Client: My target is a DUF424 domain-containing protein from Candidatus Micrarchaeota, and the site spans strands, loops and a helical stretch.

The target sequence is: MLLMKIFKKKNEKIVAVCDAELIGKVLREGELVLNLEKYADFYNGEQADEESVERELLTATSINLVGDKATGIAKRMKLVRDSDIKRIQKVPHVQVYRI

The starting nanobody is: QVQLQESGGGLVQAGGSLRLSCAASAAIFFIPEMGWYRQAPGKERAAAAAALAFGPSTAADSVKGRFTISRDNAKNTVYLQMNSLKPEDTAVYYCAATTFYSDSPAYWGQGTQVTVSS

Consultant: The site offers aromatic residues such as Y39, F42 and Y97, strand backbone at V33, and positive charges at R28 and K38. Numbering runs sequentially along each chain, without an antibody scheme. However believable, all the structures and binding effects here are computed rather than measured.

Client: Each round changes the template, the best nanobody so far. What does P32L/L52I do?

Consultant: The modelled interface deteriorates. P32 in CDR1 and L52 in CDR2 both rest against target Y39, and the variant has no reliable pose. The replacements are still hydrophobic, so shape may matter around that ring.

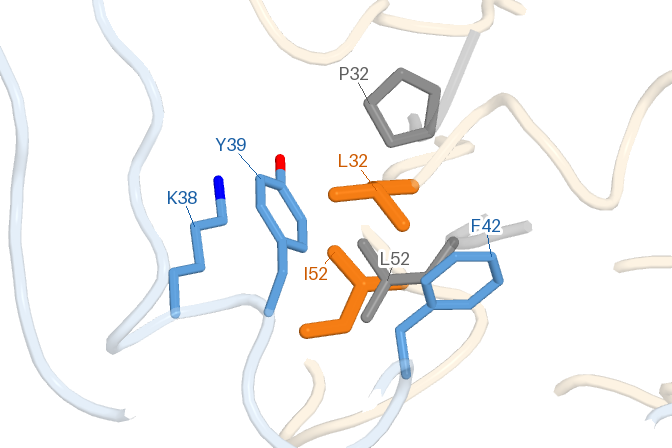
P32L/L52I near target K38, Y39 and F42, with old side chains gray, new ones orange and target residues blue. Here and below, any dashes link polar atoms that lie close in one sampled model; a bond that most other predictions lack is treated as absent in the text.

Client: What about E33R/F54G?

Consultant: The modelled interface deteriorates sharply, and the binder cannot be placed with confidence. E33 in CDR1 normally forms a salt bridge with target K38, which arginine would probably repel. CDR2 also loses the ring that meets target F7 and F42, so either change could contribute.

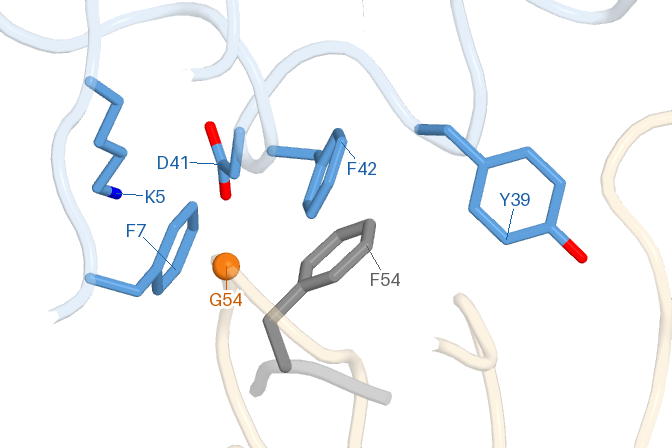
F54G near target K5, F7 and F42.

Client: And T98A/F100Y, in CDR3?

Consultant: The modelled interface holds about level, so the template stays. Either residue at 98 only grazes target Y39. Tyrosine keeps most of F100's packing and trades target F42 for a hydrogen bond to N64, perhaps an even exchange.

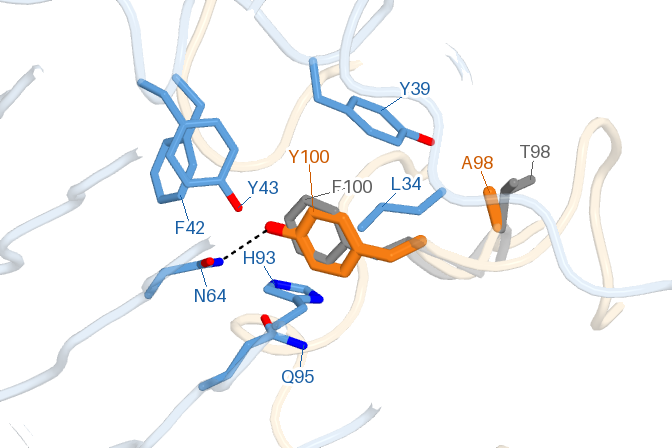
T98A/F100Y near target Y39, F42 and N64.

Client: How does F54G/T98F fare?

Consultant: It improves the modelled interface and becomes the template. G54 gives up ring packing but hydrogen-bonds through its backbone to target K5. Binder A53 now meets target F42, and binder E33 bonds to target Y39. Removing bulk may let CDR2 settle closer, though F98, which only brushes the target, could also help.

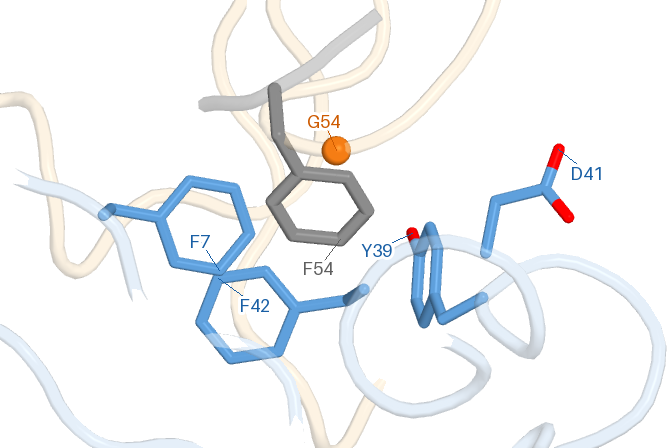
F54G near target F7, D41 and F42.

Client: What happens with P32W/Y101R?

Consultant: The modelled interface deteriorates badly, leaving no dependable pose. Tryptophan may crowd target Y39 where proline fits. Arginine brings positive charge to the spot where Y101 lies against target K86, I88 and H93, another possible mismatch.

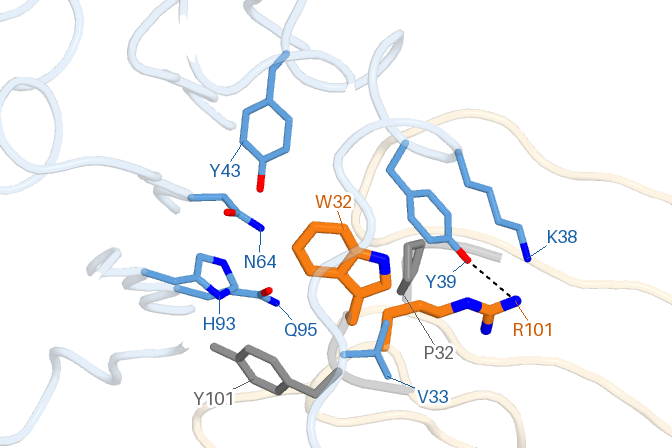
P32W/Y101R near target V33, Y39 and H93.

Client: And G55F/Y101L?

Consultant: This pair makes the modelled interface deteriorate. L101 keeps the backbone bond to target V33 and gains target L34, but loses K86, I88 and the hydrogen bond to H93. F55 reaches target D41 while its neighbours lose their hold on target F42 and K5, suggesting that the added ring displaces CDR2.

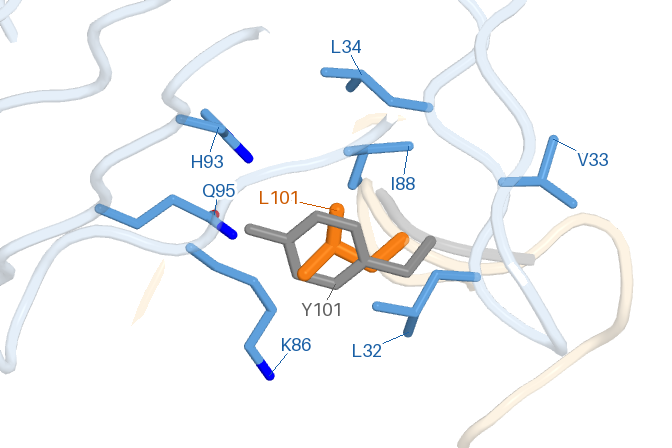
Y101L near target V33, L34, I88 and H93.

Client: What comes of P56G/S104R?

Consultant: The modelled interface improves, and both changes enter the template. P56 in CDR2 only skims target D41, and neither G56 nor either residue at 104 in CDR3 makes a lasting contact. The contacts do not explain this gain.

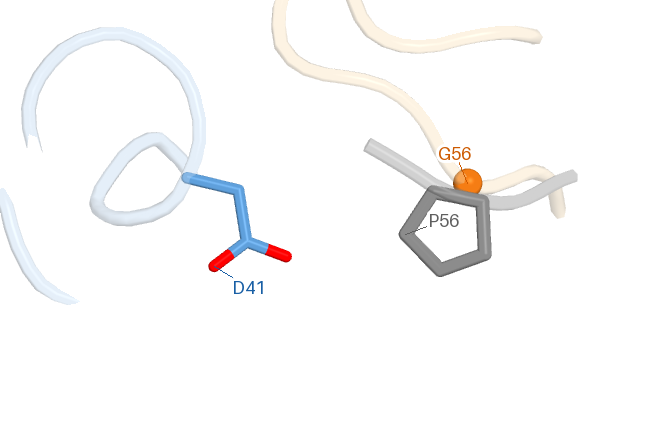
P56G near target D41.

Client: How about I28A/F100G?

Consultant: There is a large deterioration in the modelled interface. I28 has just a glancing contact with target Y97, but F100 nestles among target L34, Y39, F42, Y43, N64 and H93. Glycine has no side chain to fill that space, which is the likelier cause.

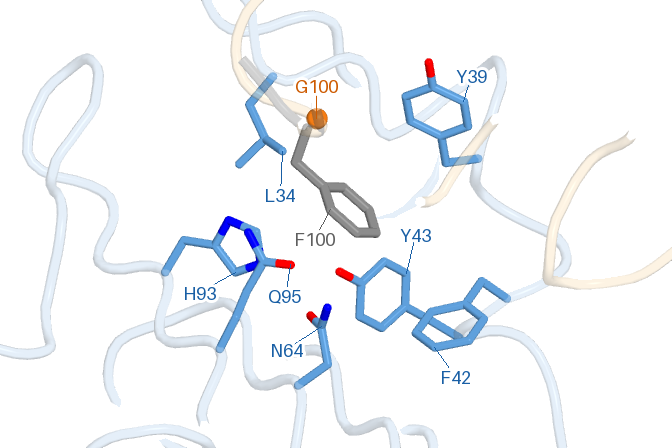
F100G near target L34, Y39, F42 and Y43.

Client: What does F29Y/E33W give?

Consultant: The modelled interface deteriorates steeply, with no trustworthy pose. F29 in CDR1 has only faint contacts in this template, whereas E33 pairs with target K38 and hydrogen-bonds to target Y39. Tryptophan cannot form that salt bridge, so losing the acid is again a suspect.

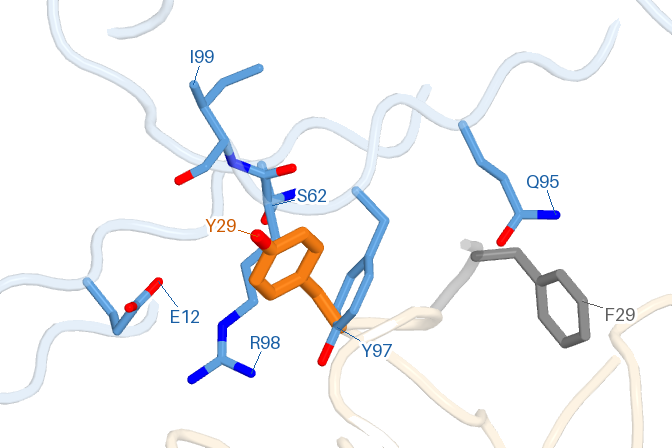
F29Y, laid onto the earlier design's pose, near target Q95 and Y97.

Client: And F30K/F100Y?

Consultant: Here the modelled interface deteriorates greatly. F30 in CDR1 lies against target I14, F42 and Y97, while lysine merely grazes target Q95. Since F100Y is tolerated alongside T98A, putting a charge on this hydrophobic patch probably does most of the harm.

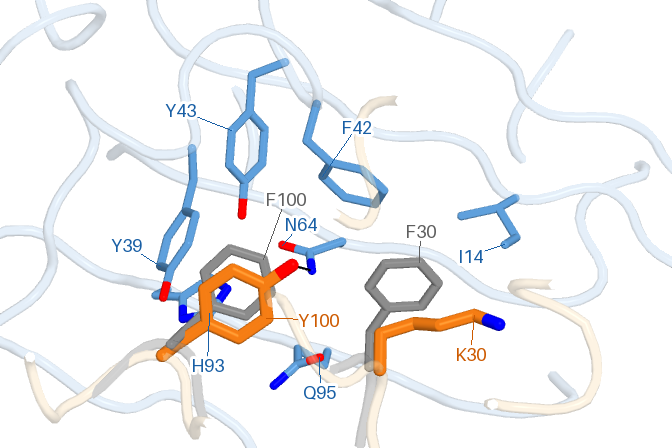
F30K/F100Y near target I14, F42, N64 and Q95.

Client: What about F29Y/F100I?

Consultant: The modelled interface deteriorates severely. Y29 stays as peripheral as F29, but I100 retains packing only with target L34 and H93, and binder S102 loses its backbone bond to target V33. A short, branched side chain seems unable to reach the target's aromatic residues.

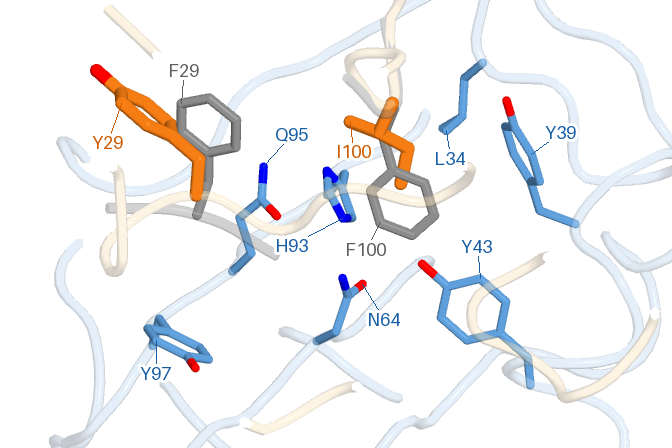
F29Y/F100I near target L34, Y39, H93 and Y97.

Client: How does F100Y/S102Y compare?

Consultant: The modelled interface is essentially unchanged, and the template stands. Y100 hydrogen-bonds to target Y43 and N64 but leaves F42. Y102 leans on target L32 and lacks serine's backbone bond to target V33. Gains and losses may cancel.

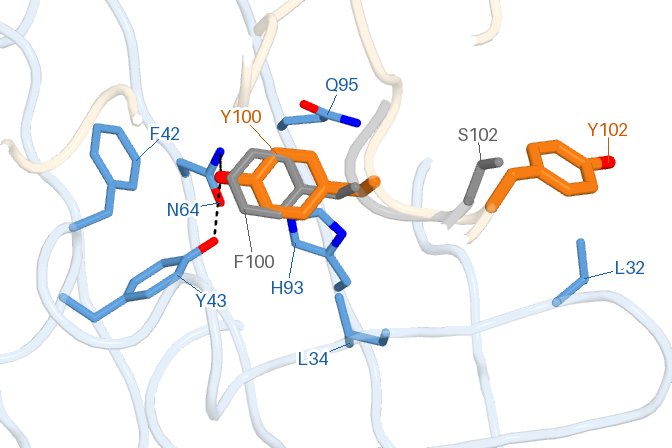
F100Y/S102Y near target L32, Y43 and N64.

Client: And F100W/Y101L?

Consultant: With these the modelled interface improves, giving a new template. W100 sets its larger ring system against target Y39, F42, Y43 and H93 and hydrogen-bonds to Q95. L101 keeps the backbone bond to target V33, still covers K86 and I88, and exchanges H93 for L34. Leucine's different showing alongside G55F suggests that its value depends on context.

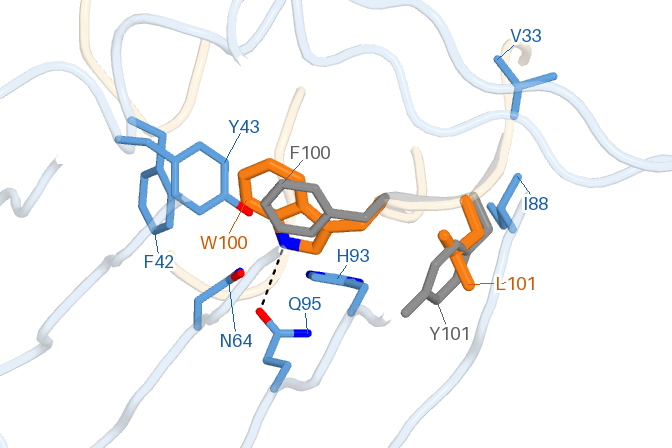
F100W/Y101L near target V33, F42, Y43, I88 and Q95.

Client: What does T58S/W100F do?

Consultant: It causes the modelled interface to deteriorate. Position 58 in CDR2 makes no stable contact either way. Phenylalanine keeps the aromatic packing but loses the hydrogen bond to target Q95, which argues for tryptophan's size or its ring NH.

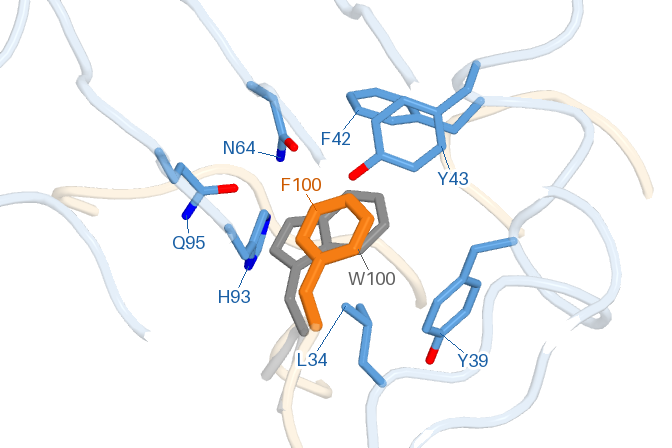
W100F near target Y39, Y43 and Q95.

Client: And A53L/W100F?

Consultant: Again the modelled interface deteriorates. L53 in CDR2 touches target F42 just as alanine does, and F100 again lacks the bond to target Q95. The shared W100F is the likely cause, though neither round isolates it.

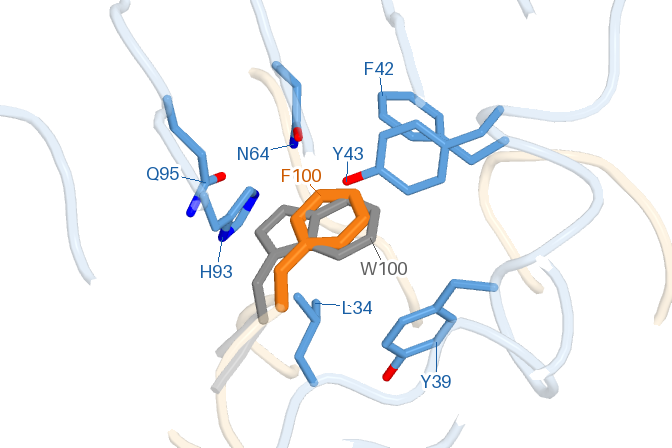
W100F near target F42, H93 and Q95.

Client: What happens with G54F/L101Y?

Consultant: Restoring these starting residues makes the modelled interface deteriorate. F54 contacts target F7, I14 and F42, while Y101 regains its hydrogen bond to target H93 and loses target L34. These contacts look reasonable and do not readily explain the decline.

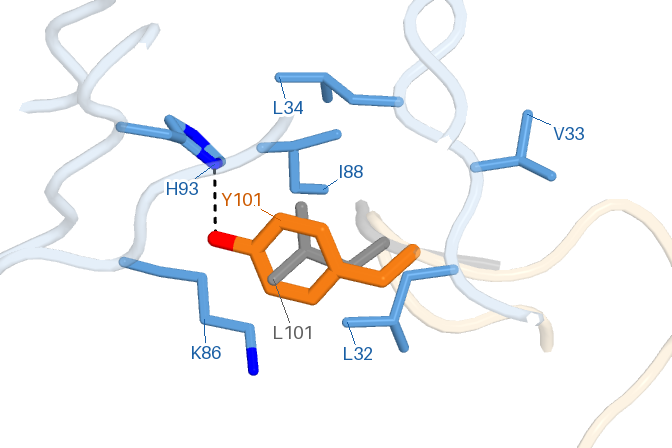
L101Y near target L34, K86, I88 and H93.

Client: How about L52Q/S102M?

Consultant: The modelled interface deteriorates. Q52 still meets target Y39, and M102 preserves the backbone bond to target V33, so the contacts offer no clear reason. A polar amide may suit the tyrosine ring less well than leucine does.

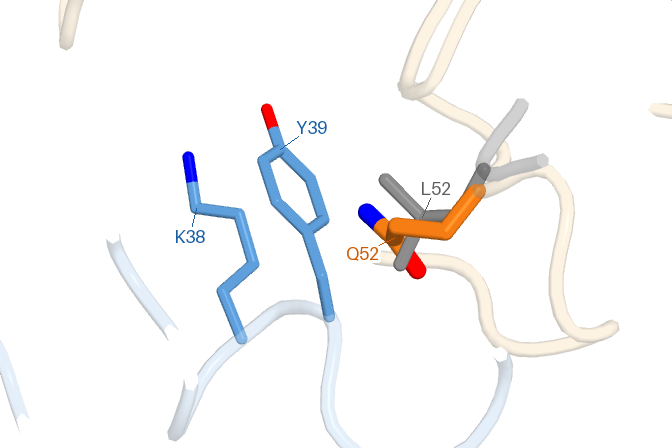
L52Q near target K38 and Y39.

Client: And F29Y/G54Y?

Consultant: The result is a deterioration of the modelled interface. Y29 keeps target I14 but loses F42. Y54 reaches target F7 and F42 as binder A53 loses its packing there, so the new ring may compete with its neighbours for that surface.

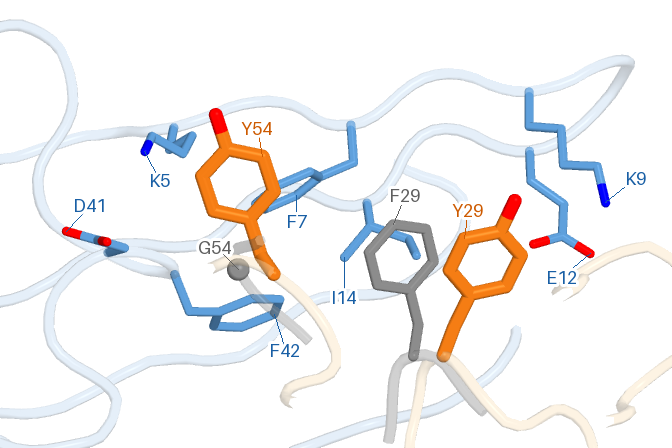
F29Y/G54Y near target F7, I14 and F42.

Client: Which design comes out best overall?

Consultant: The template carrying F54G/P56G/T98F/F100W/Y101L/S104R. Its modelled interface improves greatly over the start, and its pose is predicted with confidence.

Its sequence is: QVQLQESGGGLVQAGGSLRLSCAASAAIFFIPEMGWYRQAPGKERAAAAAALAGGGSTAADSVKGRFTISRDNAKNTVYLQMNSLKPEDTAVYYCAAFTWLSDRPAYWGQGTQVTVSS

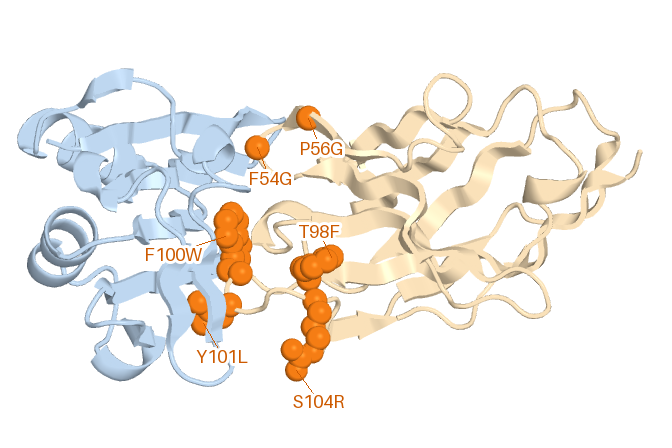
The final complex, with the target pale blue, the binder pale orange and side chains that differ from the start as orange spheres.

Client: So what does this target want from a binder?

Consultant: The predictions favor a large aromatic at binder position 100, preferably tryptophan, lying among target Y39, F42, Y43 and H93 and bonding to Q95. Beside it, binder L101 and S102 pair their backbones with target V33, leucine adds hydrophobic packing, and binder D103 forms a salt bridge with target R28.

In CDR1 they favor keeping F29 and F30 over target I14, F42 and Y97, and an acid at 33 facing target K38. Nonpolar binder residues P32 and L52 flank target Y39, and CDR2 does best with small residues from 53 to 56.

They disfavor glycine or isoleucine at 100, lysine at 30, replacing E33, and rings at 54 or 55. Because the changes come in pairs, each of these single-position preferences remains an inference.